An exposed patch that mixes charged and nonpolar side chains poses a double problem: a binder must compensate the charges it takes out of water while fitting closely against the carbon surfaces beside them. Our target, the S23 ribosomal protein from Bacteroidota, presents such a patch across helices and loops.

Target sequence: MRDFKKYDIWQLRHSFTLEIYKITSLFPKEELYGLTSQIRRACSSIPTNISEGCGRNSDKEFNQFLNIALGSANETEYLLILAKDLQYLNNEIAEKQIEKINSIKSKIYKLKQVLV

The starting binder is an antibody Fv: VH: EVQLVESGGGLVQPGGSLRLSCAASGFTLSGYFMNWVRQAPGKGLEWVGEIIKVDDEVTTHYAESVKGRFTISRDDSKNSLYLQMNSLKTEDTAVYYCAREDVGSYKRDNEDDREAPWGQGTTVTVSS VL: DIVMTQTPLSLSVTPGQPASISCKSSQSLQFYDGRTYLNWVLQKPGQSPQRLIYEASNRDSGVPDRFSGSGSGTDFTLKISRVEAEDVGVYYCMQNYKRTTFGQGTKLEIK

Folding the sequences together gives this model.
């Protein structure tokens, strides 16, 4: 079994998820069951699916969980753009987080290439 | 009838600890922002912190003046929330209120969700 | 944090006369759908606080119609058309658009 905590990408994901929880705490409280919940759920799915994939015996199954993690990363990126457009985040903070999620996507894709 | 009742106030020395309770009745804590607000003698209202549960996750936030010293928690089986106060200072002397917000709750035609009750308060005195 | 600034901090009013309290927020309290998360809270002597007005202009149940709230964005006003002895206390504006913050309070006295 793979130890998911040893992957650089898992550490980056978890740190990013913690940052998202921090910044969404500053969103309007009316978004609790709306955007705040959606972005936190999408963001936290990335490290969850990497951890689940590490528990699989085959590289093919692991790769499938990495695909799910990429889907969650794409959703997170969209929700950050939406939060920027709703002015819940200033442009500088939003662009920084979008750069981080794109870096995360690139690292997932690189890991998938090693498994093929 | 939606009600909040605070308890656990008292006299404590600087550096001491105290735990306040807030018992809710007439509603379930889930889905509501719950606040602790304090009022020092002769002063205005000061927000202390908040707690909310979303799905299985509990989130708390604190005023900078109490961060690291105060902890808000909840016990769903007792329908109660708590304020654990550690490393108390004389400036923490106040009446402490718990209060419910109508923001962030599930919106319905039910007028009970619009209510924003305050408790009657419990007095904390921090003195040598 | 959103800073709430009230003026005046103290009012002395002859019974039957109007009173007006201003509140300004350091940022807009307006949600994207137009709702405005400004509240007015009264603390009568020896009592716990109680909300009078929510969403800038809506009276809570049981609040007399001599109380009215107005304003939008960052500028808000509470008016009492004819002050009565039971209106004595401290009035706070309070926002719950984000983490709750209060104005400094306005003490209303008779005379």
């Amino acid at each position: 079994m793979r130890d998911f905590k040893k992957y650089d990408i898992w550490q980056l994901r978890h740190s990013f998820t913690l940052e998202i929880y921090k910044i969404t705490s500053l969103f309007p409280k009316e978004e609790l069951y709306g955007l705040t919940s959606q972005i936190r759920r999408a963001c936290s799915s990335i490290p969850t699916n990497i951890s689940e994939g590490c528990g699989r015996n085959s590289d093919k199954e692991f790769n499938q969980f990495l695909n799910i993690a990429l889907g969650s990363a794409n959703e997170t990126e969209y929700l950050l753009i939406l939060a920027k457009d709703l002015q819940y985040l200033n442009n500088e903070i939003a662009e920084k987080q979008i750069e981080k999620i794109n870096s995360i996507k690139s690292k997932i894709y690189k890991l998938k290439q090693v498994l093929v | 009838e939606v009600q909040l009742v605070e308890s656990g106030g008292g006299l404590v020395q600087p550096g001491g600890s105290l735990r306040l309770s807030c018992a809710a009745s007439g509603f379930t804590l889930s889905g509501y922002f719950m606040n602790w607000v304090r009022q020092a003698p002769g002063k205005g209202l000061e927000w202390v912190g908040e707690i909310i549960k979303v799905d299985d996750e509990v989130t708390t936030h604190y005023a900078e003046s109490v961060k690291g010293r105060f902890t808000i928690s909840r016990d769903d089986s007792k329908n109660s929330l708590y304020l654990q106060m550690n490393s108390l200072k004389t400036e923490d002397t106040a009446v402490y209120y718990c209060a419910r917000e109508d923001v962030g709750s599930y919106k319905r035609d039910n007028e009970d969700d619009r209510e924003a009750p305050w408790g009657q308060g419990t007095t904390v005195t921090v003195s040598s | 944090d959103i800073v709430m600034t009230q003026t005046p901090l103290s009012l002395s009013v002859t019974p039957g006369q109007p009173a007006s309290i201003s509140c300004k927020s350091s940022q807009s309290l307006q949600f994207y759908d137009g709702r405005t998360y400004l509240n007015w809270v009264l603390q009568k002597p020896g009592q716990s606080p109680q909300r009078l007005i929510y969403e800038a202009s809506n009276r809570d149940s049981g609040v007399p119609d001599r109380f009215s709230g107005s304003g939008s964005g960052t500028d808000f006003t509470l008016k009492i058309s004819r002050v009565e002895a039971e209106d004595v206390g401290v009035y706070y504006c309070m926002q719950n658009y984000k983490r709750t913050t209060f104005g400094q309070g306005t003490k209303l006295e008779i005379k």

All structures and outcomes here are computer predictions, based on how a model scores the interface, and none is measured. Numbering is sequential along each chain. Binder residues are marked VH or VL, and unmarked residues belong to the target.

Initially, Lys29 forms salt bridges with VH Glu50 and VH Glu101, while Glu30 pairs with VL Arg35. Pro28 and Leu32 offer nonpolar surface. Each variant is built on, and compared with, the best design so far, called the working design.

## Variant 1

VH Gly31→Leu replaces a residue whose backbone hydrogen-bonds to Tyr33. VL Tyr97→His replaces one that rests on Pro28 and shares a backbone hydrogen bond with Lys29. By the model, this variant is far less likely to bind, and it is discarded. No reliable pose emerges. Crowding by leucine or poorer coverage of Pro28 could be responsible.

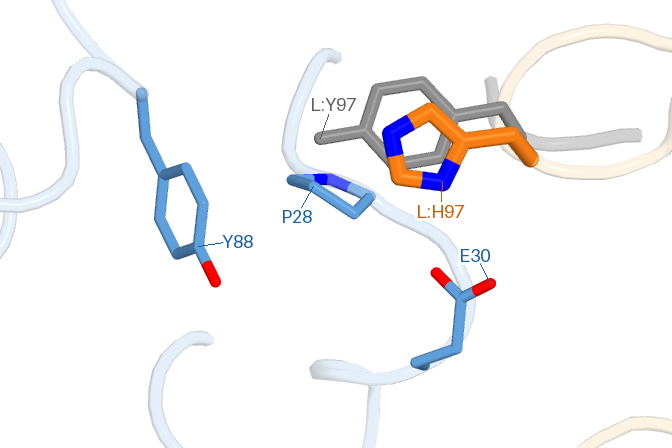
VL Tyr97→His near Pro28, Glu30 and Tyr88, with the old side chain gray, the new one orange and target residues blue. In every panel, a dashed line is a polar contact in that particular model; the text follows the consensus of the predictions, so the two can differ.

## Variant 2

VH Asp55→Glu lengthens a salt-bridge partner of Arg41, and VL Tyr32→Arg replaces a ring that only grazes Glu31 and Tyr88. The modelled interface improves, and both edits enter the working design. VL Arg32 pairs with Glu31 and lies against Leu86, whereas VH Glu55 has no lasting contact. Arginine probably supplies the gain, its charged tip and aliphatic stem suiting these neighbours, though neither edit is tested alone.

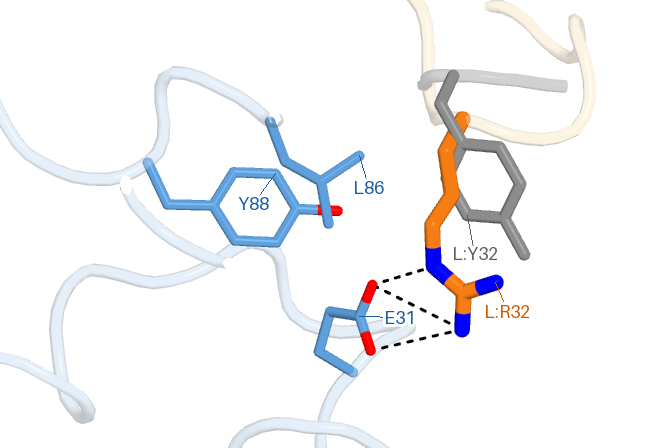
VL Tyr32→Arg beside Glu31, Leu86 and Tyr88.

## Variant 3

VH Tyr106→Glu puts an acid in place of a ring touching Tyr33. VL Phe31→Trp enlarges the ring covering Pro28, Glu30 and Glu31. The pair is predicted to destabilize the complex severely and is dropped. The model cannot place the binder with confidence. Tryptophan may be too bulky, or glutamate unwelcome near an acidic patch.

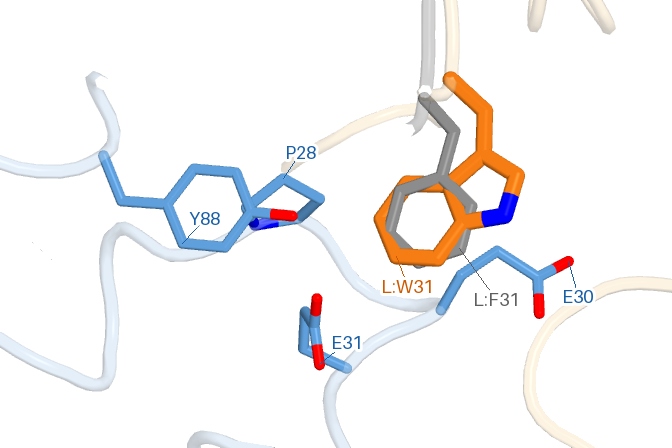
VL Phe31→Trp with Pro28, Glu30, Glu31 and Tyr88.

## Variant 4

VL Phe31→Leu alters the same ring, VL Arg32→Tyr removes the charge paired with Glu31, and VL Tyr37→Ser shortens a hydrogen-bond partner of Glu30. VH Lys107→Arg changes a residue without persistent contacts. The result is far inferior by the score, so the working design stands. Its binding geometry is unresolved, plausibly because several supports around Glu30 and Glu31 change at once.

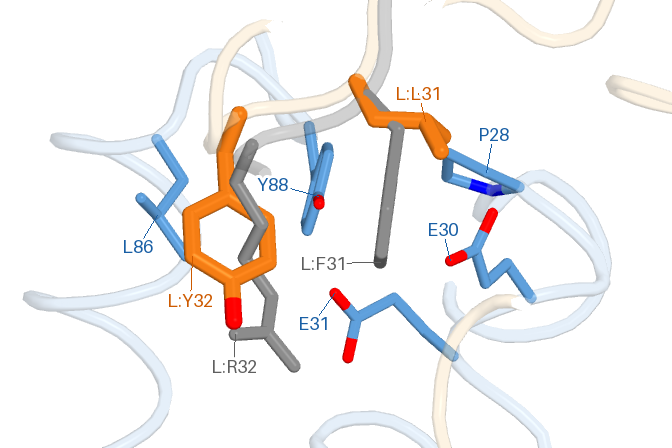
VL Arg32→Tyr and VL Phe31→Leu near Pro28, Glu30, Glu31 and Leu86.

## Variant 5

VH Phe33→Pro removes an aromatic ring lying against Lys29 and Leu32, while VH Ser105→Ile enlarges a residue that just brushes Tyr33. The modelled interface deteriorates sharply, and neither edit is kept. Without a dependable structure, we can only suggest that proline sacrifices packing or distorts the backbone.

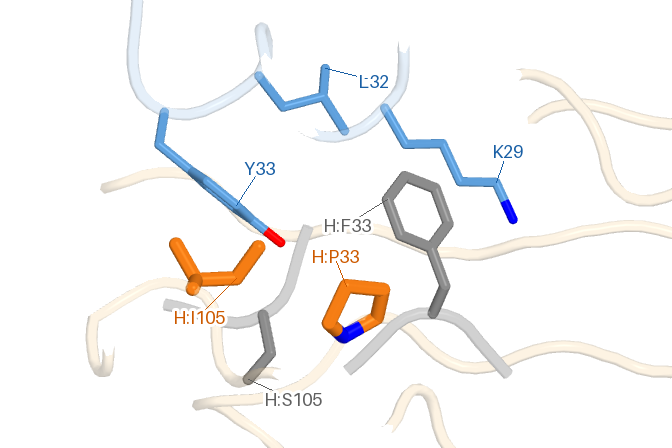
VH Phe33→Pro and VH Ser105→Ile with Lys29, Leu32 and Tyr33.

## Variant 6

VH Tyr106→Met changes a contact with Tyr33, and VL Phe31→Tyr adds a hydroxyl to the ring over Pro28, Glu30 and Glu31. Together they are predicted to diminish binding greatly and are rejected. No convincing pose remains. Burying a hydroxyl without a partner could be costly, but methionine may also contribute.

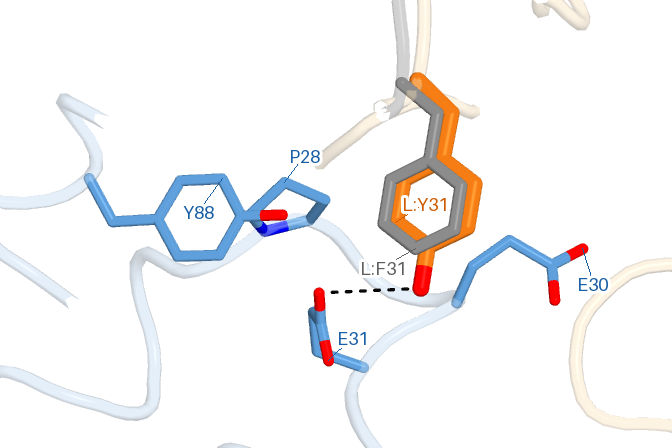
VL Phe31→Tyr beside Pro28, Glu30, Glu31 and Tyr88.

## Variant 7

VH Phe33→Leu shrinks the side chain against Lys29 and Leu32. VH Val103→Ser replaces a nonpolar neighbour of Lys29 and Glu30. The model finds this variant less likely to bind, and it is set aside.

VH Leu33 still reaches Lys29 but loses Leu32, and VH Ser103 holds no steady contact. Elsewhere, VH Glu57 meets Tyr21 and VH Lys107 meets Tyr33, but VL Asp33 approaches the like-charged Glu30. Lost packing and repulsion probably outweigh the additions.

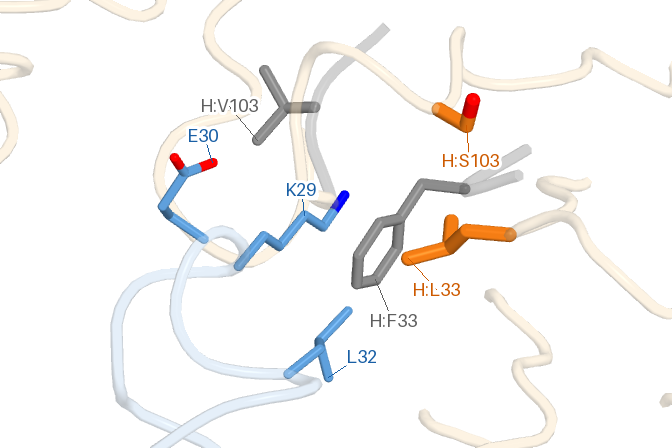
VH Phe33→Leu and VH Val103→Ser near Lys29, Glu30 and Leu32.

## Variant 8

VH Arg108→Tyr replaces a salt-bridge partner of Glu30, while VL Phe31→Lys puts a positive charge where the ring covers Pro28 and both glutamates. By the score, the variant is greatly inferior and goes no further. Its contacts are uncertain. A flexible lysine apparently cannot make up for losing both the ring and the existing ion pair.

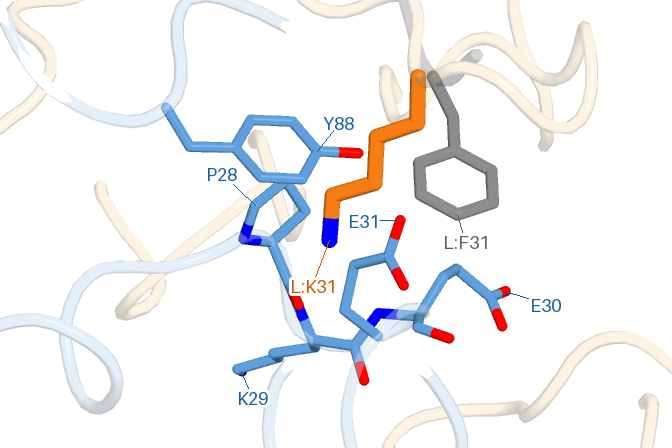
VL Phe31→Lys, overlaid on the earlier design's pose, with Pro28, Lys29, Glu30 and Glu31.

## Variant 9

VH Phe33→Tyr and VH Val103→Ile enlarge residues touching Lys29. VL Phe31→His makes the ring over Pro28 more polar, and VL Arg32→Tyr again removes the partner of Glu31. These edits are predicted to destabilize the complex greatly, leaving the working design unchanged. No trustworthy pose separates their effects, although the VL changes echo variant 4.

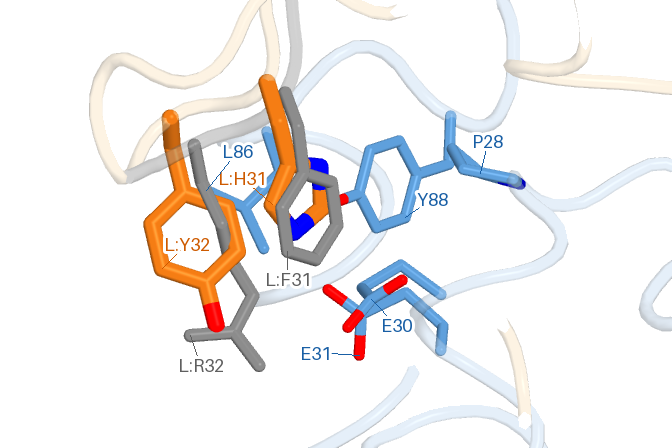
VL Phe31→His and VL Arg32→Tyr with Pro28, Glu30, Glu31 and Leu86.

## Variant 10

VH Tyr106→Trp and VL Tyr97→Trp enlarge the rings against Tyr33 and Pro28, respectively. Binding becomes much less likely, by the model, and both are discarded. The binder finds no well-defined position, perhaps because one or both indoles exceed the available space.

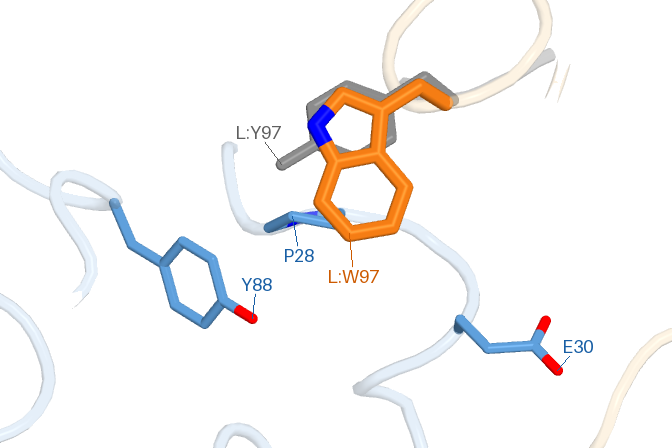
VL Tyr97→Trp near Pro28, Glu30 and Tyr88.

## Variant 11

VH Phe33→Tyr revisits the ring against Lys29 and Leu32, now with VL Lys98→Arg, where lysine touches Phe27 and Pro28. The pair is predicted to boost binding and joins the working design.

VH Tyr33 preserves the ring's contacts. VL Arg98 stays against Pro28 and hydrogen-bonds to the backbone of Leu26. VH Glu57 also meets Tyr21, and the VH Gly104 backbone hydrogen-bonds to Glu30. Arginine readily donates hydrogen bonds to backbone carbonyls, which may help here, but its contribution is not isolated.

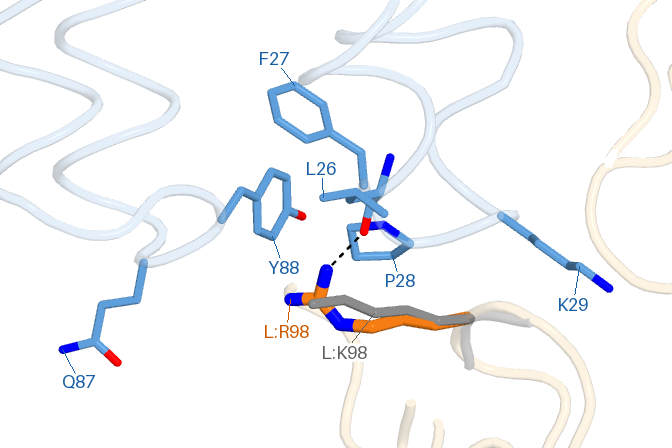
VL Lys98→Arg with Leu26, Phe27, Pro28 and Gln87.

## Variant 12

VH Tyr33→Gln removes the ring against Lys29 and Leu32, and VL Arg32→His shortens the side chain reaching Glu31 and Leu86. The modelled interface deteriorates drastically, so neither is retained. New contacts cannot be assigned reliably. Histidine, mostly neutral at physiological pH, probably cannot sustain the salt bridge, and glutamine may pack poorly.

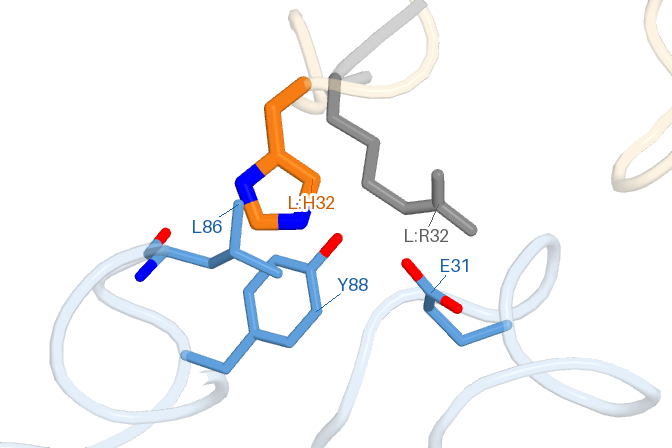
VL Arg32→His, overlaid on the earlier design's pose, beside Glu31, Leu86 and Tyr88.

## Variant 13

VH Tyr33→Asp exchanges that same ring for a small acid. VL Tyr37→Phe deletes the hydroxyl from a hydrogen-bond partner of Glu30. This combination is predicted to diminish binding and is not adopted.

VH Asp33 hydrogen-bonds to the target's Tyr33 but leaves Lys29 and Leu32, while VL Phe37 touches Glu30 without the hydrogen bond. VL Arg35 gains packing against Glu30, but VH Val103 and VH Glu57 lose their packing contacts. The gains seem too small to offset these losses.

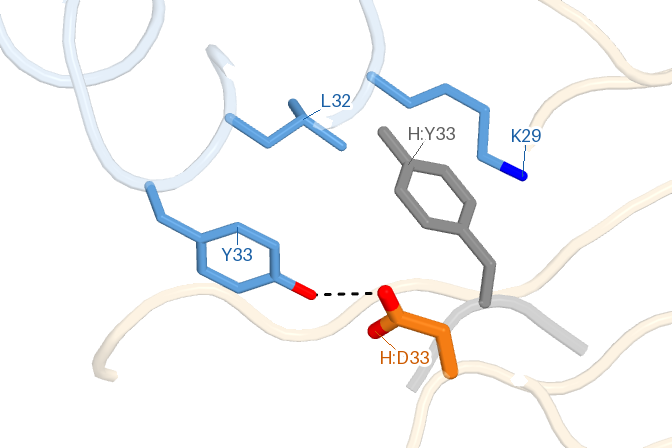
VH Tyr33→Asp with the target's Lys29, Leu32 and Tyr33.

## Variant 14

VH Val54→Ala trims a residue against Leu32 and Tyr33, and VH Tyr106→Arg replaces another neighbour of Tyr33. VH Asp109→Thr changes a residue with no stable contact, and VL Arg99→Leu one that only skims Ser25, Leu26 and Lys29. The variant is superior by the score, and all four edits are kept.

VH Ala54 and VH Arg106 preserve their predecessors' contacts, VH Thr109 remains unengaged, and VL Leu99 settles against Leu26. Elsewhere, VH His61 meets Leu26, VH Glu55 hydrogen-bonds to Ser37 and VL Arg35 leans on Glu30, although VH Glu57 loses a hydrogen bond to Tyr21. Better burial of Leu26 is a plausible explanation, but no single edit can be credited.

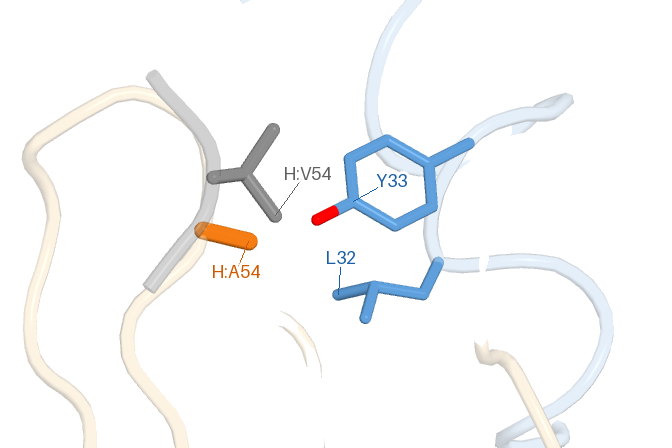
VH Val54→Ala beside Leu32 and Tyr33.

## What the target asks of a binder

Variant 14 is the best design overall and, by the model, far more likely to bind than the start. It combines the edits of variants 2, 11 and 14.

Final sequence: VH: EVQLVESGGGLVQPGGSLRLSCAASGFTLSGYYMNWVRQAPGKGLEWVGEIIKAEDEVTTHYAESVKGRFTISRDDSKNSLYLQMNSLKTEDTAVYYCAREDVGSRKRTNEDDREAPWGQGTTVTVSS VL: DIVMTQTPLSLSVTPGQPASISCKSSQSLQFRDGRTYLNWVLQKPGQSPQRLIYEASNRDSGVPDRFSGSGSGTDFTLKISRVEAEDVGVYYCMQNYRLTTFGQGTKLEIK

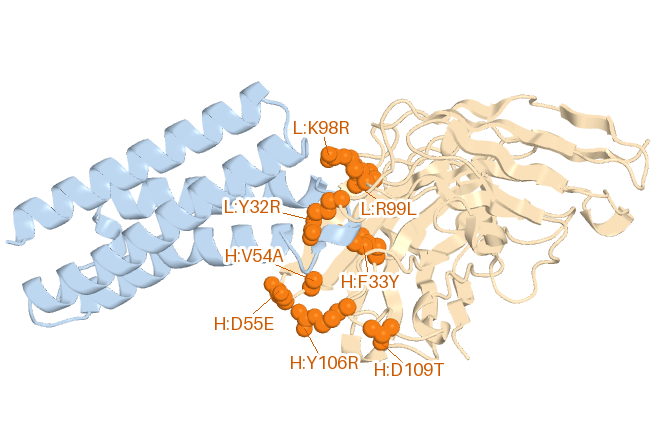
The final complex, with the target pale blue, the binder pale orange and side chains that differ from the start as orange spheres.

The predictions favor opposite charges around the target's central stretch: VH Glu50 and VH Glu101 for Lys29, VH Arg108 and VL Arg35 for Glu30, and VL Arg32 for Glu31. Hydrogen bonds from VL Tyr37 to Glu30, and from VL Arg98 to the backbones of Leu26 and Gln87, complement these pairs.

They also favor closely fitted packing: phenylalanine at VL 31 and tyrosine at VL 97 over Pro28, tyrosine or phenylalanine at VH 33 across Lys29 and Leu32, and leucine at VL 99 against Leu26.

The modelled results argue against replacing those VL rings, even with other aromatics, giving up the aromatic ring at VH 33, making VH 103 small and polar, or removing the glutamates' partners. Because every variant combines edits, each of these single-position preferences remains an inference.